# Recognition of a PqqD family protein by a nanobody

The starting design, a nanobody of 118 residues, sat across a strand and neighbouring helices of a PqqD family protein from a Candidatus Helarchaeota archaeon. Nothing was measured in a laboratory: all structures and effects described here were computed.

Target sequence: MIIEDYALKPSHLGEKVGLNAAERTIFLKNEDGNVSEVLPLVYILWRKANGVNSLEDIIEYTIQRTQKKRDFVVKIVTDVFSNLKENKLIDI

Starting nanobody: QVQLQESGGGLVQAGGSLRLSCAGSGRIIGIYAMAWFRQAPGKEREFVSSISRVDGSTVYRDSVKGRFTIARDNAANAVYLQMNSLKPEDTAVYYCAAISLESGNAYWGQGTQVTVSS

Predicted starting complex, target first:
């Protein structure tokens, strides 16, 4: 899936089921019971996908948080959301 | 969990070639690039090459352009560094890194020694 419409308002699916404190990662489980490992920033973005925040809102948040250029952030955030969708952790 | 493991280092004569490999134990969502760094004795760790997981674009330190090639194998979830035309100044411990957007969240391997004799 190619994500090009930033007005979309994604909704997260699944649930947090744990964390790996040593590696500072978080475990998210989808409806099928499959577990994905995500970085803390990804967990924050996943939580912000609440059916109300647009992808544009999430991109702007990520720019402010990381202080990286918009073009770079857009590429990374859309890739993150594509991976979350592939793992059934986002409805978009 | 990603535990980066480098391999393929060793001793080689100048002009020779080596291929370094970096294997991870899984895929963490949020890693956007893989990179190679190196550190010679008494020097700071320096960037060698990177490859984007997103679009496959590559970056090389000027001193290795045309001699080193970074590539990934998506099926094996691995990254490689082909090093040709090796010079004694390429002697270093080579480290694989997994790169994220947030500063300080890079994952590092333990390193593999490359020694280039004249």
């Amino acid at each position: 899936m190619i994500i090009e419409d930033y007005a979309l308002k994604p909704s997260h699916l699944g649930e947090k089921v744990g964390l790996n404190a040593a590696e500072r990662t978080i475990f998210l489980k989808n409806e099928d019971g499959n577990v994905s490992e995500v970085l803390p920033l990804v967990y924050i973005l996943w939580r912000k996908a609440n059916g109300v925040n647009s992808l544009e809102d999430i991109i702007e948040y990520t720019i402010q948080r990381t202080q990286k250029k918009r073009d770079f952030v857009v590429k990374i955030v859309t890739d993150v959301f594509s991976n979350l969708k592939e793992n059934k952790l986002i409805d978009i | 969990q990603v535990q980066l493991q480098e391999s393929g280092g060793g001793l080689v004569q100048a002009g020779g070639s080596l291929r370094l490999s970096c294997a991870g134990s899984g895929r963490i969502i949020g890693i956007y690039a893989m990179a190679w760094f190196r550190q010679a004795p008494g020097k700071e760790r320096e960037f060698v090459s990177s490859i984007s997981r997103v679009d496959g674009s590559t970056v090389y330190r000027d001193s290795v352009k045309g001699r080193f090639t970074i590539a990934r194998d998506n099926a094996a979830n691995a990254v490689y560094l082909q090093m040709n035309s090796l010079k004694p100044e390429d002697t270093a411990v080579y480290y694989c890194a997994a790169i994220s957007l947030e500063s300080g969240n890079a994952y590092w391997g333990q390193g593999t020694q490359v020694t280039v004799s004249s």

Numbering runs sequentially along each chain, without an antibody scheme. In the binder's CDR1 loop, I29 formed backbone hydrogen bonds with target E37 and L39, flanked by further contacts from I28 and I31. Binder Y32 and the CDR3 residue L101 lay against target F72 and I76. Around these, binder R53, D55 and E102 formed salt bridges with target D79, K75 and R65, respectively.

All mutations were in the binder, and each mutant was built on and compared with the baseline, the best design up to that point.

## CDR1 and its neighbours

Given Y32→F + V54→S, the first mutant was expected to fall far short of the baseline in binding the target. No reliable bound arrangement emerged. Y32 lost its hydroxyl beside target F72 and I76, while V54, which had rested on target D79, became smaller and polar. Either change could have been responsible.

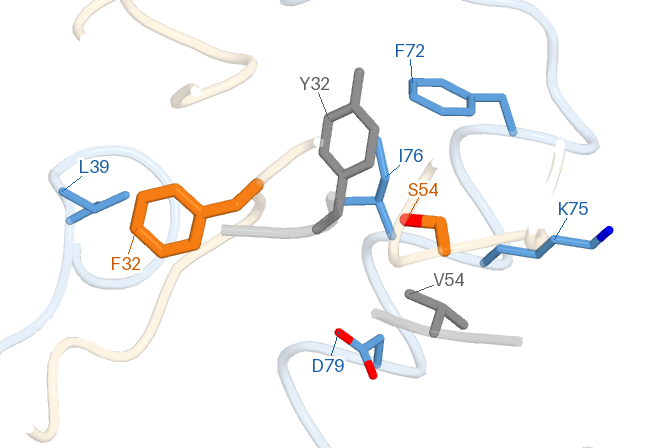
Y32→F and V54→S near target F72, K75, I76 and D79, with old side chains gray, new ones orange and target residues blue. Only one of the repeated predictions is pictured each time, with dashes for its possible hydrogen bonds; the text counts only contacts that most of the models share.

According to the prediction, I31→W + Y32→H made the binder much worse at holding the target. W31 still met target L39 and H32 still met F72 and I76, although binder Q1 left target E23. These contacts explain little, but polar histidine may have suited the hydrophobic patch less well.

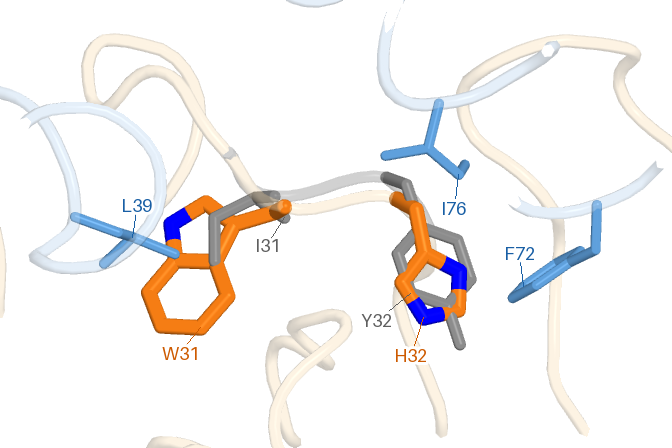
I31→W and Y32→H beside target L39, F72 and I76.

The binder bearing I29→V + L101→A underperformed the baseline by a wide predicted margin and could not be placed with confidence. I29 had nestled against target V38, V42 and N83, and L101 against L41, F72 and I76. Shortening both probably left hydrophobic surface uncovered.

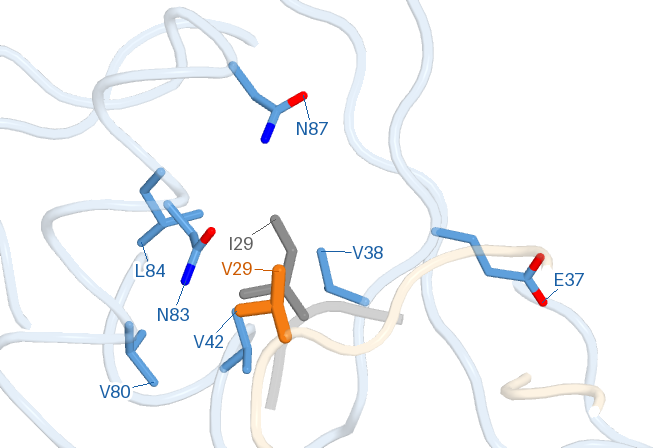
I29→V among target V38, V42, V80, N83 and L84.

Relative to the baseline, I29→G + S100→A was predicted to bind far worse, with no dependable docking. S100 had only grazed target L39, so position 29 was the likelier cause. Glycine removed its side chain and may have loosened the backbone that paired with the target.

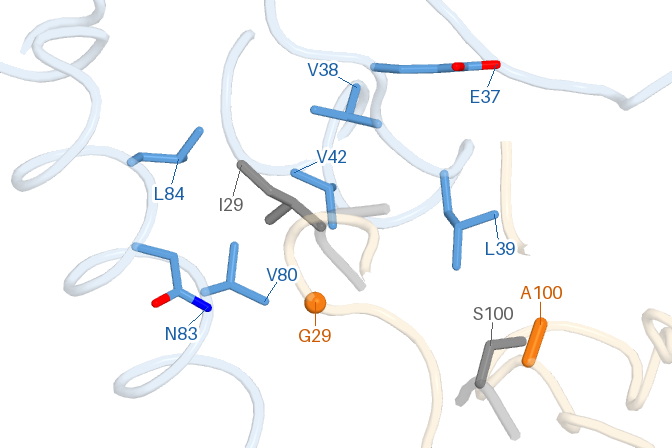
I29→G and S100→A near target E37, V38, L39 and V42.

In terms of predicted binding, I28→L + Y32→F + V54→I + G104→R was a large step backward. L28 kept target E37, V38 and L39 but lost T25. F32 retained the old contacts, I54 additionally reached target I76, and R104 found no steady partner. Binder R27 gained a hydrogen bond to the target's V35 backbone, while D55 lost its salt bridge. No single cause could be separated out.

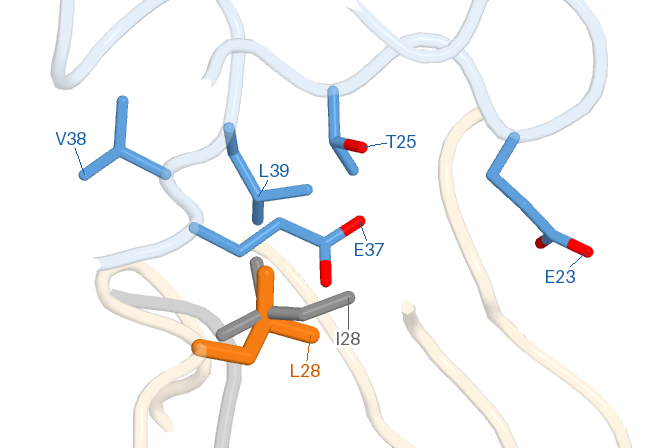
I28→L beside target T25, E37, V38 and L39.

Given I29→S + G30→A + L101→K + Y107→R, the mutant was expected to bind far more weakly than the baseline, and its position was unresolved. Polar or charged groups replaced the hydrophobic side chains at 29 and 101, which probably made burial costly. A30 added bulk close to target L39, V42 and V80, and R107 replaced a tyrosine that had touched target E23 and L39.

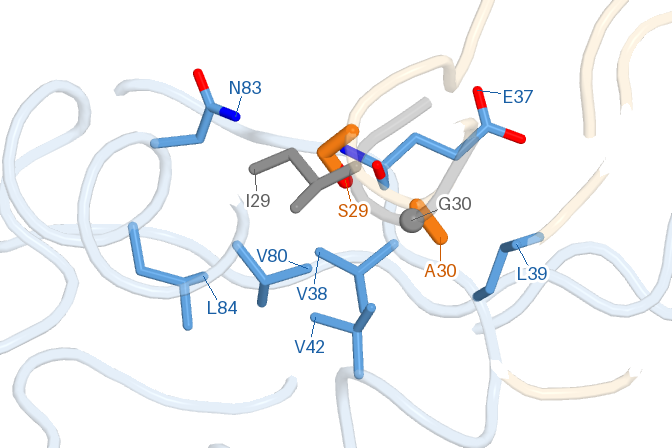
I29→S and G30→A, laid onto the baseline pose, near target V38, L39, V42 and V80.

## The polar rim and the CDR3 loop

According to the prediction, R53→T + E102→D left the binder about as good at holding the target as before. The salt bridges to target D79 and R65 both vanished, and neither new residue made steady contact. Those ion pairs apparently contributed little, as is common where water competes for charged groups.

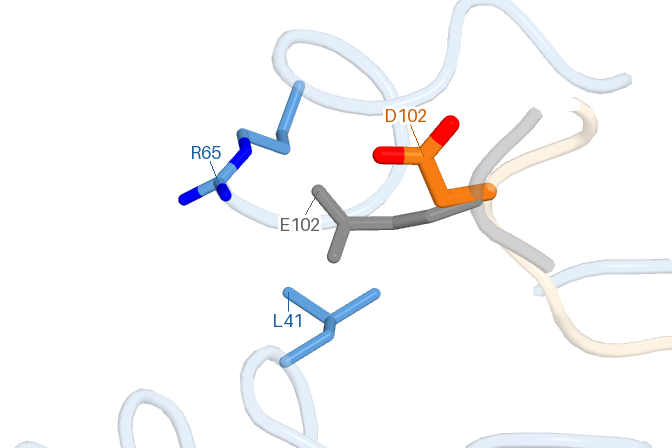
E102→D near target L41 and R65.

The binder bearing E102→D + N105→G outperformed the baseline in the prediction and took its place. The shorter D102 gave up target R65 but stayed against L41 and hydrogen-bonded to its backbone. G105 lost the hydrogen bond to target R24, binder L101 gained target T66, and Q1 left E23. Since D102 had made no steady contact in the previous mutant, glycine may have helped the loop settle.

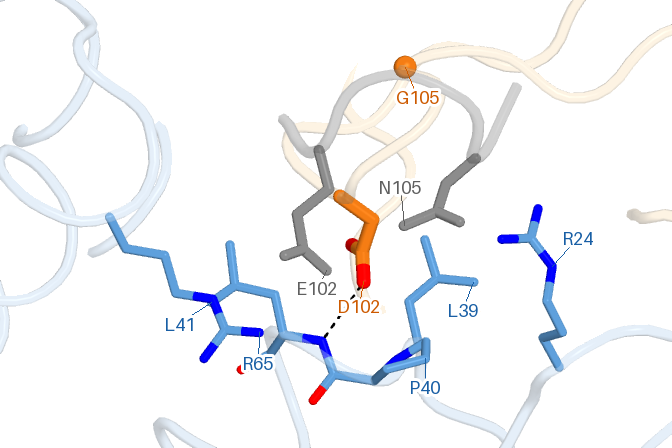
E102→D and N105→G with target R24, L39, P40, L41 and R65.

Relative to this new baseline, I28→Y + I29→L + S100→R + D102→L was predicted to bind much worse, and no trustworthy complex formed. Leucine at 102 could not supply the side-chain hydrogen bond to target L41. The other mutations reshaped or enlarged residues around target E37 and L39, possibly crowding the strand.

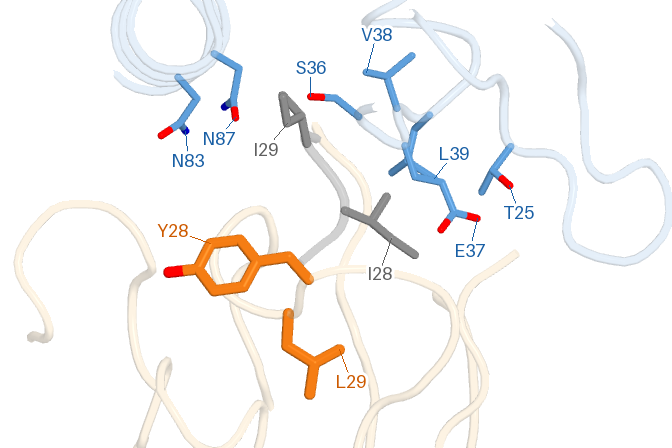
I28→Y and I29→L, laid onto the baseline pose, near target T25, E37, V38 and L39.

In terms of predicted binding, V54→I + S103→R + G104→D + A106→P was an improvement and became the baseline. V54 had touched target K75 and D79, and the longer isoleucine also reached I76. D104 merely brushed target K68, while R103 and P106 made no steady contact. Extra hydrophobic packing or a stiffer CDR3 may have helped, but V54→I had also appeared in a much poorer mutant and could not be credited alone.

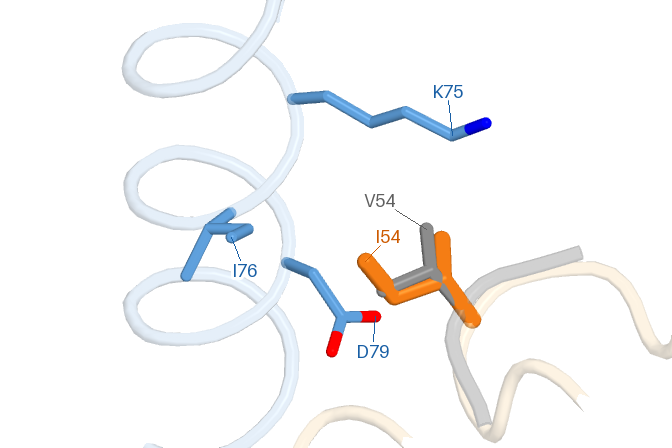
V54→I against target K75, I76 and D79.

## The loops around target L39 and L41

Given I28→L + Y32→F + S100→F + D102→E, the mutant was expected to fall well below the baseline in binding, and it had no convincing placement. D102 had lain against target L39 and L41, bonded to the L41 backbone, and the longer glutamate may have overshot. F100 added a ring beside L39, while both CDR1 mutations repeated parts of earlier losses.

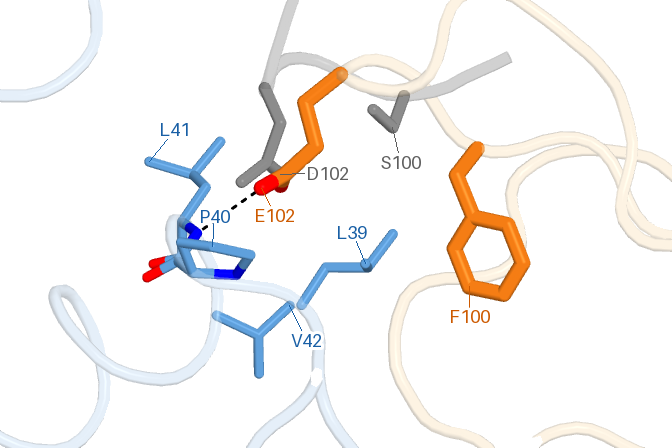
S100→F and D102→E near target L39, P40, L41 and V42.

According to the prediction, I28→Y + I29→M + I31→F + I54→Y made the binder far worse at holding the target, leaving its orientation uncertain. Compact isoleucines on the target's strand and on its K75 to D79 helical stretch gave way to rings or a flexible chain. Hydrophobicity without the matching shape was apparently insufficient.

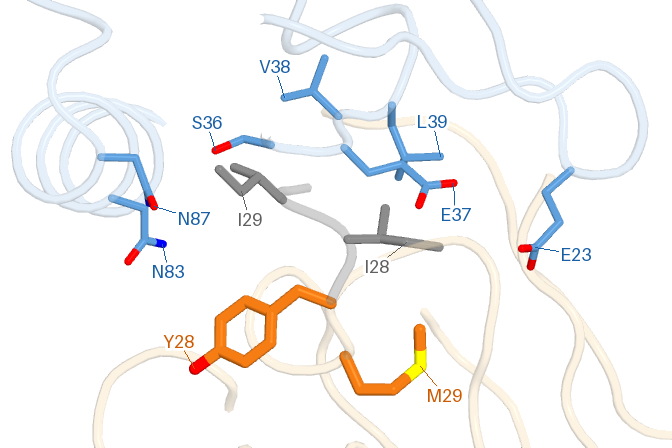
I28→Y and I29→M, laid onto the baseline pose, near target E37, V38, L39 and N83.

The binder bearing R27→L + I28→L + Y32→F + D102→Y greatly underperformed the baseline in the prediction and lacked a credible binding mode. In the baseline, R27 formed salt bridges with target E23 and E37, which leucine could not make. Y102 put a large ring where a short carboxylate had met target L41, and the recurring L28 and F32 further blurred the cause.

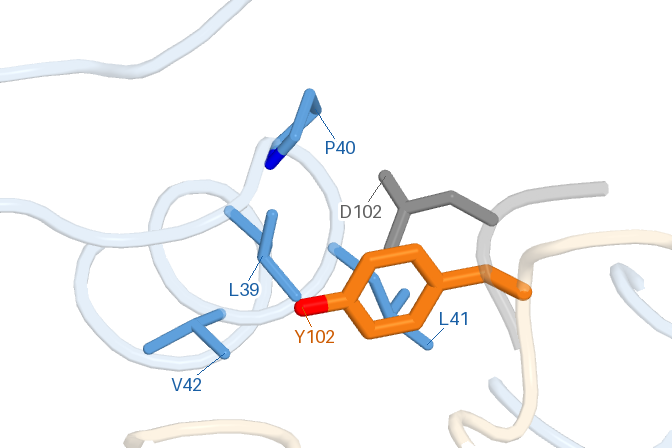
D102→Y beside target L39, P40, L41 and V42.

Relative to the baseline, I99→Y + R103→T was predicted to bind better, and both mutations were carried forward. Neither position touched the target steadily before or after, and binder D55 lost its salt bridge to target K75. The contacts did not explain the gain, which may have come from the conformation of CDR3.

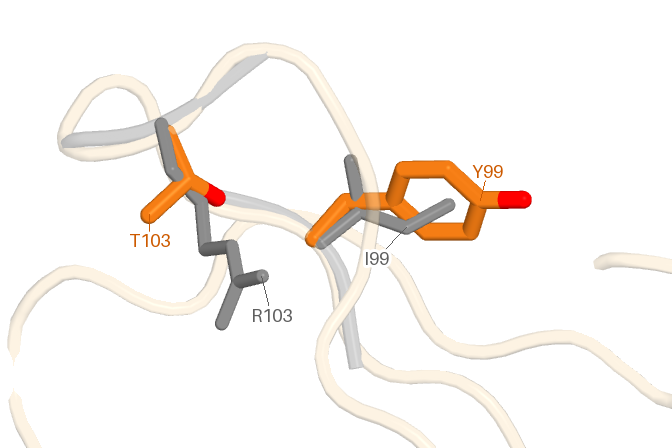
I99→Y and R103→T, with no target residue close enough to be drawn.

## The helical face and the strand edge

In terms of predicted binding, R27→Q + L101→Y was a major step backward. Position 27 by now only skimmed target E37, as either residue. Y101 kept target L41 and I76 but lost F72, and binder Y32 and I54 both lost I76, although D102 gained target P40. The larger ring probably disturbed the packing that these residues shared.

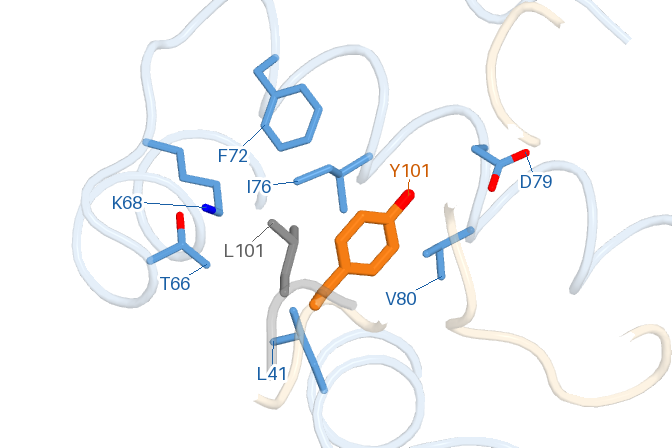
L101→Y among target L41, T66, F72 and I76.

Given I28→L + S100→F, the mutant was expected to fall far short of the baseline in binding. L28 kept only target E37, losing T25 and L39, while F100 pressed on L39. Binder I29 lost target V38 and its backbone bond to L39, meeting S36 and N87 instead. R27 gained a backbone bond with target E37, and Q3 lost its bond to E23. CDR1 seemed to have slid along the strand, pushed by either mutation or both.

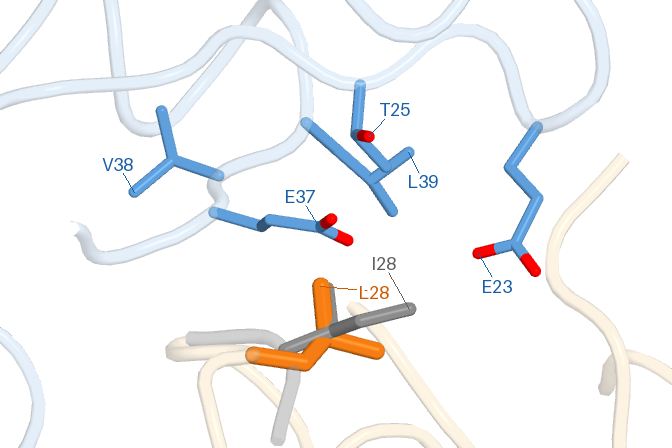
I28→L near target T25, E37, V38 and L39.

According to the prediction, I29→Y + I54→K made the binder much worse at holding the target, with no well-defined complex. Tyrosine was probably too large for the space beside target V38, V42 and N83. Lysine brought a positive charge to a site next to target K75 and hydrophobic I76, despite the nearby D79.

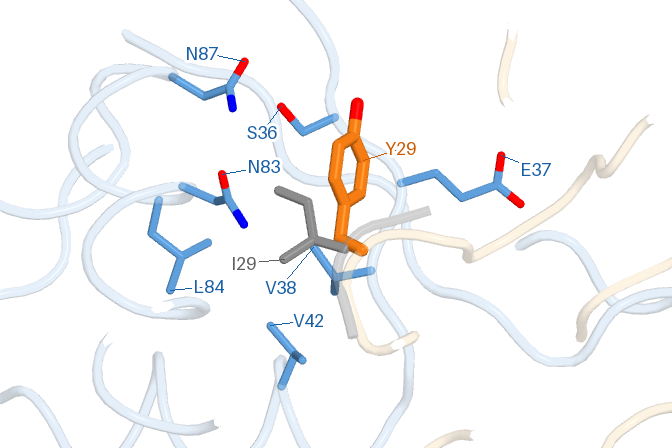
I29→Y, laid onto the baseline pose, near target V38, V42, N83 and L84.

## The assembled interface

The best design was the mutant that introduced I99→Y + R103→T. Altogether it carried V54→I + I99→Y + E102→D + S103→T + G104→D + N105→G + A106→P. Its interface was modelled with confidence, and its predicted binding was far better than that of the starting design.

Final nanobody: QVQLQESGGGLVQAGGSLRLSCAGSGRIIGIYAMAWFRQAPGKEREFVSSISRIDGSTVYRDSVKGRFTIARDNAANAVYLQMNSLKPEDTAVYYCAAYSLDTDGPYWGQGTQVTVSS

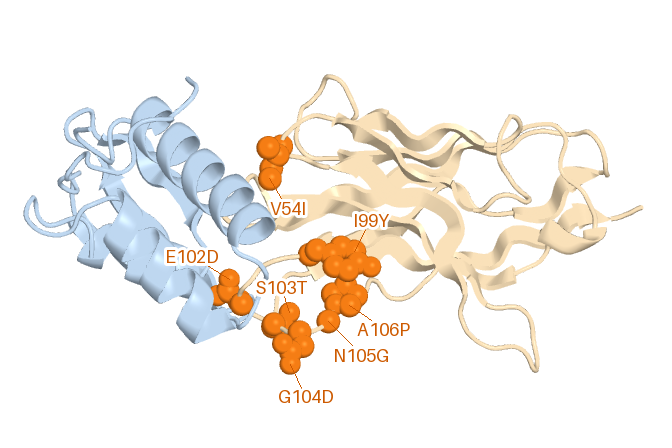
The final complex, with the target pale blue, the binder pale orange and side chains that differ from the start as orange spheres.

The predictions favored an unchanged CDR1 along the target's strand. Binder I29 paired its backbone with target E37 and L39 and set its branched side chain against V38, V42 and N83, supported by I28 and I31 on L39. Every mutant altered at 28, 29, 31 or 32 fared far worse, although none of those mutations was tested alone.

On the helical face, the preferred cover for target L41, F72 and I76 was tyrosine at binder position 32, leucine at 101 and isoleucine at 54. A short aspartate at 102 suited the L41 backbone, and the binder's N-terminal backbone bonded to target A22 and E23. The salt bridges to target R65, K75 and D79 appeared dispensable, and the gains all included mutations in CDR3 residues making little or no final contact.

The predictions argued against shrinking or charging the hydrophobic anchors, adding bulk at 100 to 102, or exchanging the CDR1 isoleucines, even for leucine.